Scientist: An aspartate sits in a loop beside a hydrophobic patch on our target, a RelE/ParE family toxin from a Micrococcales type II toxin-antitoxin system. The binder is an antibody Fv, numbered sequentially along each chain.

Target: MTEHKPVQLLDGSSVVLAIVRPSGACDTQEFLRSLNFRFLARYQRYLEYLRDGVLIKSPENFRRLSLPGSAAVVFEIKVDKYRLYIVRFRSAWYATHGRVKPKDNQVNQEIKKALEIFWEGIGDVS

Starting design: VH: EVQLVQSGAEVKKPGSSVKVSCKASGGINILYATSWVRQAPGQGLEWMGGILHINDSPNYAQKFQGRVTITADESTSTAYMELSSLRSEDTAVYYCARGPVGYVWGRIWGQGTLVTVSS VL: NFMLTQPHSVSESPGKTVTISCTRSSGSIGSSPVYWYQQRPGSAPTTVIYRNNKRPSGVPDRFSGSIDSSSNSASLTISGLKTEDEADYYCQSGGSTPTVGVFGGGTKLTVL

The two are predicted to dock like this:
Amino acid sequence: MTEHKPVQLLDGSSVVLAIVRPSGACDTQEFLRSLNFRFLARYQRYLEYLRDGVLIKSPENFRRLSLPGSAAVVFEIKVDKYRLYIVRFRSAWYATHGRVKPKDNQVNQEIKKALEIFWEGIGDVS
Amino acid sequence: EVQLVQSGAEVKKPGSSVKVSCKASGGINILYATSWVRQAPGQGLEWMGGILHINDSPNYAQKFQGRVTITADESTSTAYMELSSLRSEDTAVYYCARGPVGYVWGRIWGQGTLVTVSS
Amino acid sequence: NFMLTQPHSVSESPGKTVTISCTRSSGSIGSSPVYWYQQRPGSAPTTVIYRNNKRPSGVPDRFSGSIDSSSNSASLTISGLKTEDEADYYCQSGGSTPTVGVFGGGTKLTVL
């Protein structure tokens, strides 16, 4: 059975990726397919900024959610009522999942979920 | 860098159909669209249609509506343009081009496919 | 429904600067991003400017793009002209829907 490698979100970019679960599911692509076009285009542009090292306006559209000293650091990309969770690991960005913004008491659950999806999907990468 | 590689030149008779392929070296990405553009000898660039890969949603120029079909196959990383009921004025170089969904304009172009329609 | 109008031809000497205009017939030029393509004889078009004023990797910085709302036009400016810049140049903009492409008629640049 073929291993499910992270998929590119941008043409020709190995540094902005989406995690594919061992089941073959890609929560990030499922989320992006659910968006109307206007919000999809904004996420596409922000992902290009990450590829190019262009700053995204923080905290309005981009925010670090976990401690910067860990090997994998969780961020969120904010567009309107939506949140896309993305993990910085080594020299790349790995999107894990997206949703409508959580209540304040749910944010830690989303950080934990992001890390779960990330380590589950990246675990076979040496 | 992503490359778009198109199928080879074709010679067709009037009334027949042609199907041109366009393979993306990095795969088909849902945040992108593929456009088809043709250029008759000595003429400018003419947009024929395009496809949004997020949902395989094609859109066609009115001039070609009813004669053109644009599809994509994610498993083979290939987009297709089929033009039916060919006429001599369809003789042209056919290009695919690819761009981001937010700006559905080609940033990279295929090498072109010459389609000659002659008796 | 709109058209993009370009001059049919322009010419200029090596080392000089040329500007190619792209005028939109209706609606604002700023309502959709503008792209510029270079096409040498016998070759596929290549993108030299995307999203009004951005250069793809590998395109020299002597190529620049701009938008002018007062004239409802886009411009491609090529400074320090070289003989290899001799080509056809096309502008392109979008319509009201994301998949529609509108091309200008093209401009033949001659470098004398």

Colleague: That aspartate is D11, and the patch includes L9, F37 and L40. I label antibody residues heavy or light; unlabelled residues are the target's. Every structure and outcome here comes from computation, not from measurement.

Scientist: Does the heavy G27F variant bind less well than the starting design?

Colleague: Yes, far less well in the prediction. The CDR-H1 glycine only grazes D11, and with phenylalanine the antibody has no reliable placement. The loop may need glycine's flexibility or small size.

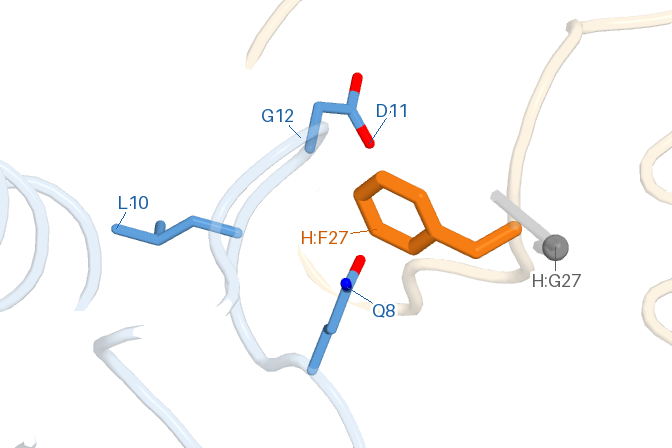
Heavy G27F near target Q8, L10, D11 and G12, with the old side chain gray, the new one orange and target residues blue. Each close-up shows one of several predicted models, with close polar atoms joined by dashes; the discussion ignores those that don't recur across predictions.

Scientist: Does heavy Y32M+R98H+R107N leave binding unchanged?

Colleague: No, predicted binding drops sharply. Heavy Y32 lies against L10 and D11, while heavy R98 and R107 form salt bridges with D11 and E48, respectively. The variant's pose is uncertain. Losing those positive charges plausibly hurts, but the mutations aren't separated.

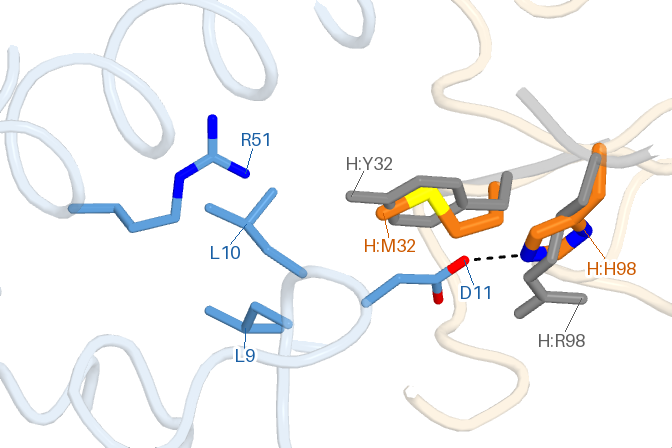
Heavy Y32M and R98H with target L9, L10, D11 and R51.

Scientist: Is heavy G27R+Y32D+I54L an upgrade?

Colleague: No, a large predicted downgrade, with no dependable pose. Heavy G27 and Y32 originally sit by D11, and heavy I54 against R33 and L40. The new aspartate might repel D11, though any of the three could be responsible.

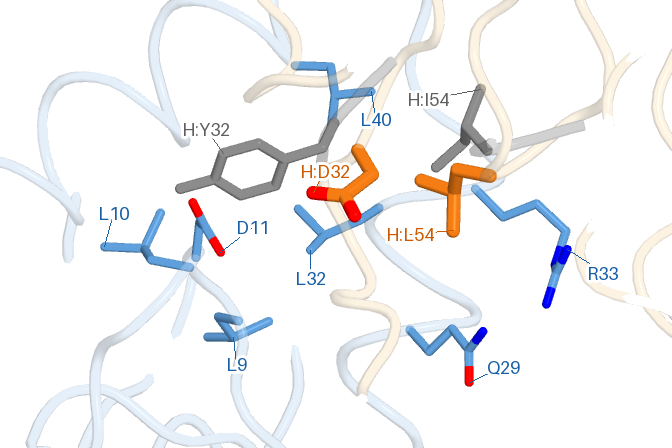
Heavy I54L and Y32D with target L10, D11, R33 and L40.

Scientist: Does heavy N29M+L31H+G102I weaken binding?

Colleague: Yes, greatly, as modelled, and the new contacts can't be trusted. Heavy N29 normally hydrogen-bonds to the Q8 and L9 backbone, heavy L31 meets L9, L40 and Q44, and heavy G102 skims F37, A41 and Q44. Lost hydrogen bonds, buried polarity or crowding could each contribute.

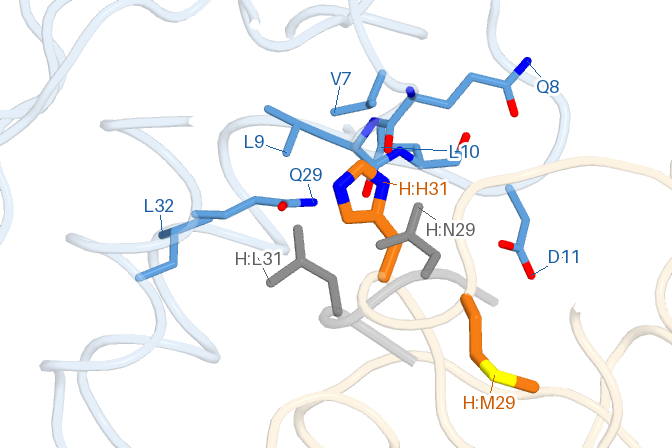
Heavy L31H and N29M laid onto the earlier pose, near target Q8, L9, L10 and D11.

Scientist: Is binding the same with heavy I54V?

Colleague: No, computed binding goes up, and this becomes the working design. Like isoleucine, valine in CDR-H2 rests against R33 and L40 and hydrogen-bonds to R33 through its backbone. The smaller branched side chain may fit more easily, but the unchanged contacts don't explain the gain.

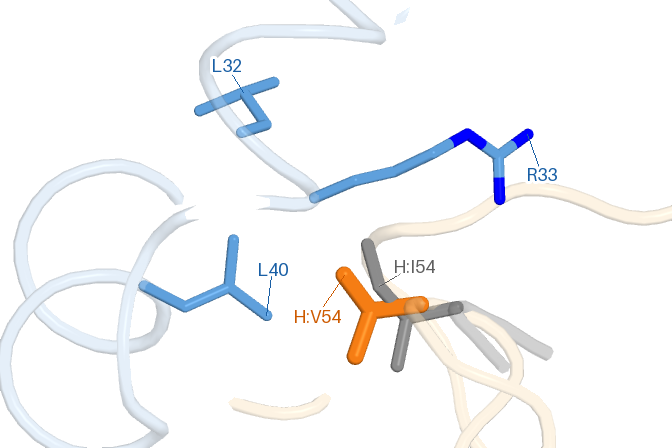
Heavy I54V beside target L32, R33 and L40.

Scientist: Is heavy V104T an improvement?

Colleague: Yes, a predicted improvement, and it is kept. Threonine swaps a methyl for a hydroxyl in CDR-H3. Neither residue touches the target consistently, so the reason is unclear.

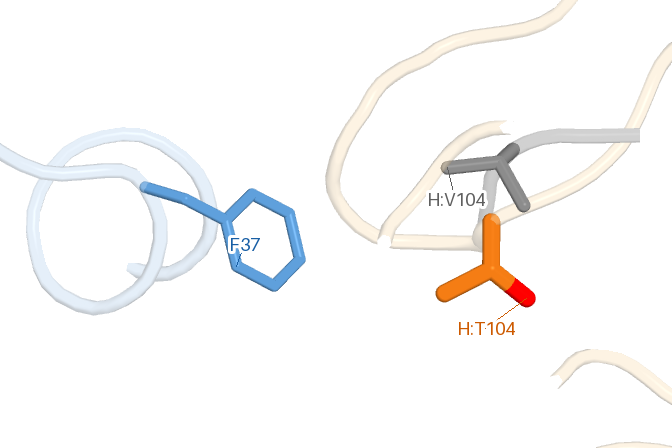
Heavy V104T with target F37.

Scientist: Does heavy I28T+N29S + light P98G bind less well than the working design?

Colleague: No, it is predicted to bind better, and all three carry forward. Heavy T28 now brushes Q8. Heavy S29 keeps asparagine's hydrogen bond to D11, loses the one to L9's backbone, and nestles against Q8 and D11. Light G98 retains little of proline's contact with F37.

The pose also shifts: heavy I30 leaves L32 and R33 for V7 and L9, pairing its backbone with Q8's. That pairing may help, though no single mutation can be credited.

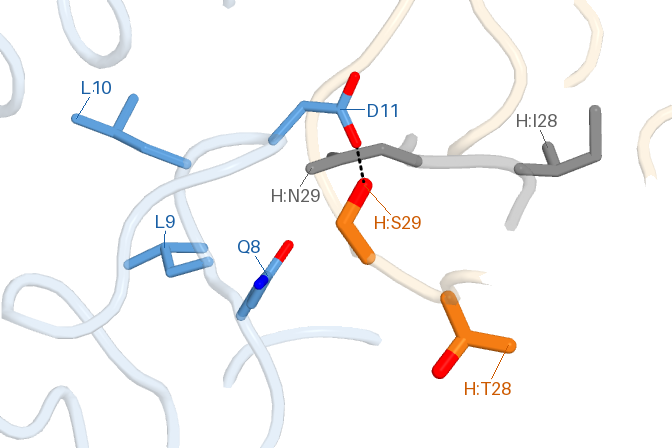
Heavy N29S and I28T along target Q8, L9, L10 and D11.

Scientist: Does heavy N55E leave binding unchanged?

Colleague: No, modelled binding falls steeply. Both residues lie against R33, but only asparagine hydrogen-bonds to the L35 backbone. Its amide can donate a hydrogen bond and glutamate's carboxylate cannot, which probably outweighs any attraction to R33.

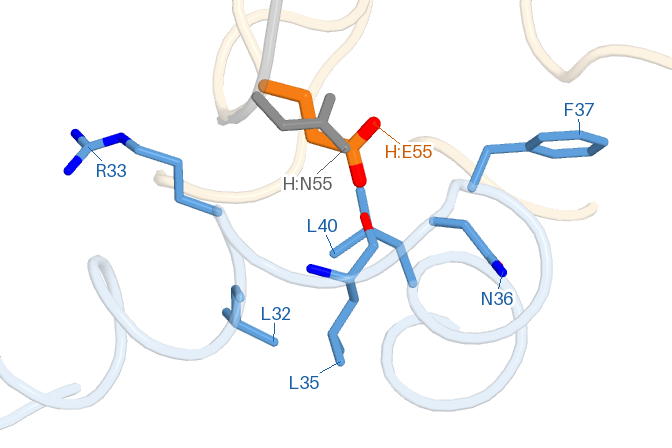
Heavy N55E among target R33, L35, N36 and F37.

Scientist: Is heavy I30H an upgrade?

Colleague: No, a severe downgrade in the prediction, leaving no credible pose. Isoleucine tucks against V7, L9 and Q29 while its backbone bonds to Q8. A flat, polar ring probably suits that largely greasy spot poorly.

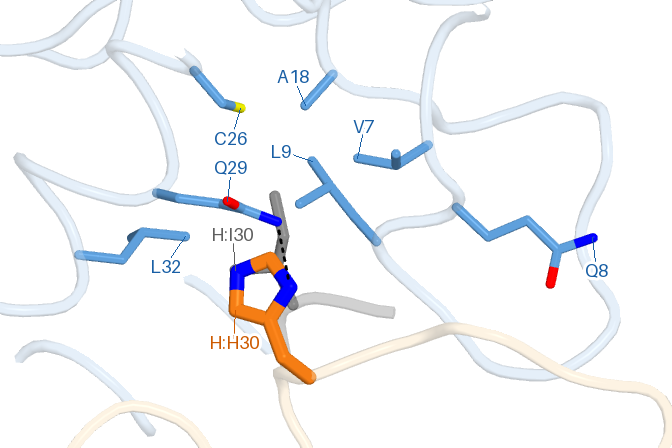
Heavy I30H among target V7, Q8, L9 and Q29.

Scientist: Does heavy I30Y+L31I + light T99V bind less well?

Colleague: Yes, predicted binding is much weaker and the placement unresolved. Besides altering heavy I30, this changes heavy L31, which contacts L9 and L32 and pairs backbones with L9, and light T99, which meets F37. Tyrosine's bulk or isoleucine's branching could disturb the backbone pairing, but neither is isolated.

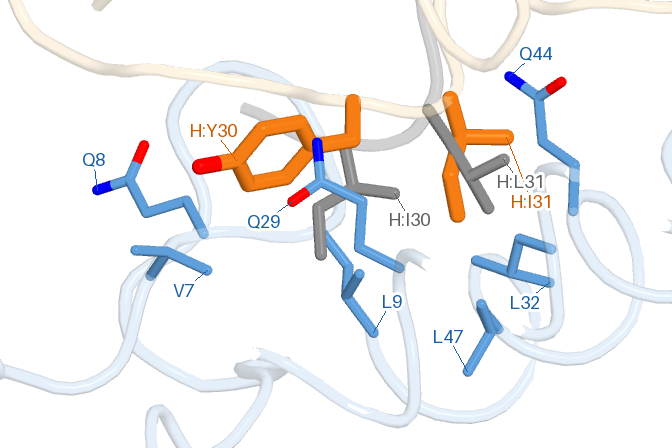
Heavy I30Y and L31I with target V7, L9, Q29, L32 and Q44.

Scientist: Does binding hold steady with heavy P100G+R107K + light R51Q?

Colleague: No, it is expected to go down. Glycine loses most of heavy P100's contact with Q44. Heavy R107 by now forms a salt bridge with D11, which lysine fails to keep despite its charge. Light Q51 gives up R45 and only grazes E48. A looser CDR-H3 is one possible cause.

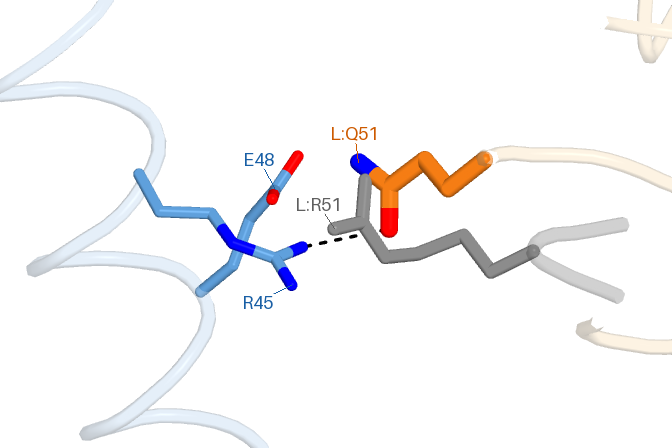
Light R51Q near target R45 and E48.

Scientist: Is heavy R98S a step up?

Colleague: No, a big step down in predicted binding. Arginine's salt bridge with D11 disappears, and serine finds no lasting contact. Heavy S29 gains a hydrogen bond to D11's backbone, but that apparently cannot replace a long, positive side chain reaching the carboxylate.

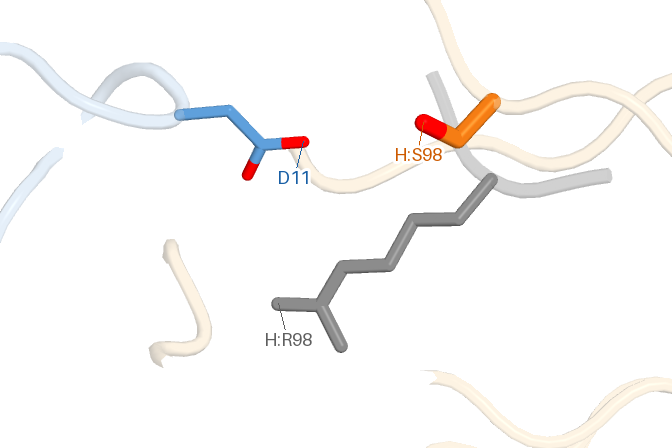
Heavy R98S with target D11.

Scientist: Does the light R51K variant bind less well?

Colleague: No, about as well, as computed, so the working design keeps arginine. The CDR-L2 arginine lies against the like-charged R45, whereas lysine forms a salt bridge with E48. That looks favorable, so the contacts don't explain the tie.

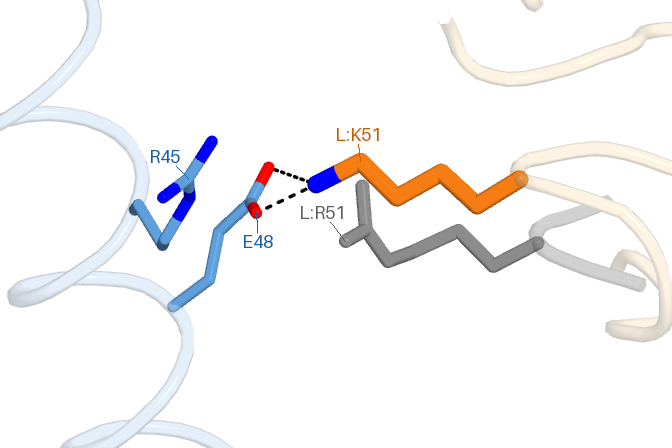
Light R51K near target R45 and E48.

Scientist: Does heavy S29A+V101T + light R51N leave binding unchanged?

Colleague: No, predicted binding declines greatly. Alanine loses heavy S29's hydrogen bond to D11. Heavy T101 hydrogen-bonds to E48 but abandons valine's contacts with F37, L40 and A41 and its backbone bond to Q44. Light N51 leaves R45 and just reaches the target's R51. The new polar contact seemingly cannot offset the combined losses.

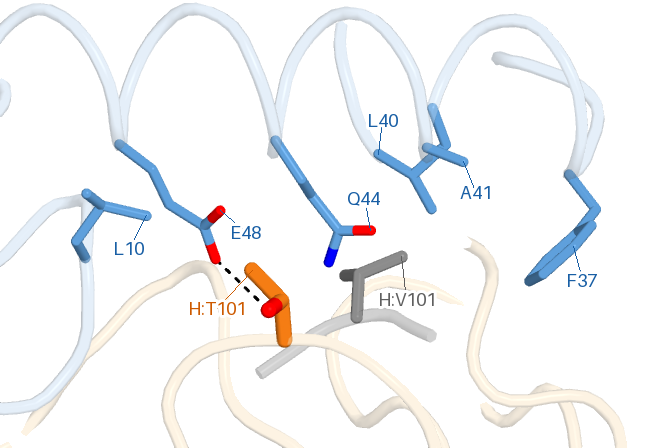
Heavy V101T among target F37, L40, A41, Q44 and E48.

Scientist: Is light S32N+N53D+G94S an upgrade?

Colleague: Yes, a predicted upgrade, and all three are kept. None of these positions holds a stable target contact before or after. Elsewhere, heavy S29 and L31 gain packing against L10, while heavy L31, Y32 and V101 lose it against L9, D11 and A41, respectively. The effect may be indirect; the contacts don't settle it.

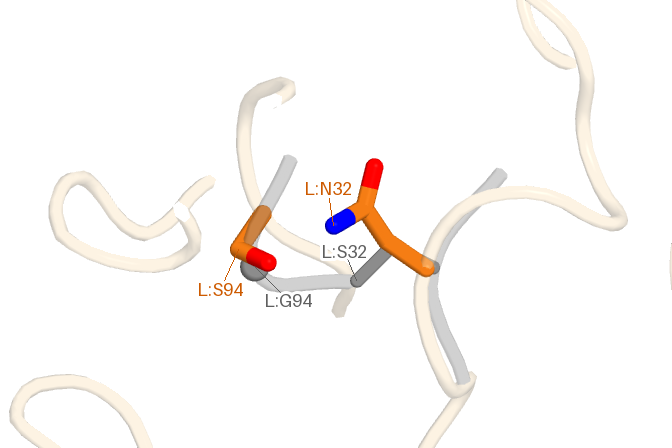
Light S32N and G94S, with the old binder laid onto the new pose and no target residue close enough to draw.

Scientist: Which design comes out best overall?

Colleague: The one carrying heavy I28T+N29S+I54V+V104T and light S32N+N53D+G94S+P98G. It is predicted to bind far better than the start, with a confidently modelled interface.

Its sequence: VH: EVQLVQSGAEVKKPGSSVKVSCKASGGTSILYATSWVRQAPGQGLEWMGGILHVNDSPNYAQKFQGRVTITADESTSTAYMELSSLRSEDTAVYYCARGPVGYTWGRIWGQGTLVTVSS VL: NFMLTQPHSVSESPGKTVTISCTRSSGSIGSNPVYWYQQRPGSAPTTVIYRNDKRPSGVPDRFSGSIDSSSNSASLTISGLKTEDEADYYCQSSGSTGTVGVFGGGTKLTVL

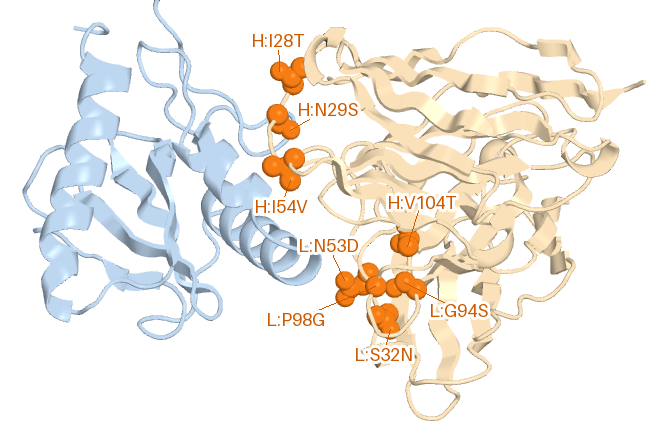
The final complex, with the target pale blue, the binder pale orange and side chains that differ from the start as orange spheres.

Scientist: So what does this target want from a binder?

Colleague: At D11, the predictions favor arginine at heavy 98 for a salt bridge and, less certainly, a small hydrogen-bond donor at heavy 29. They favor aliphatic residues at heavy 30 and 31, whose backbones pair with Q8 and L9, compact valine at heavy 54 against L32 and L40, and asparagine at heavy 55 for the L35 backbone. Heavy P100 and V101 cover Q44, while heavy L52, V101 and Y103 and light T99 surround F37, though their individual contributions aren't isolated. Light 51 accepts arginine or lysine near E48.

They argue against bulk at heavy 27, polar rings at heavy 30, an acid at heavy 55 and removing the charge at heavy 98. More tentatively, they discourage trading hydrophobic cover of F37 and L40 for a polar contact.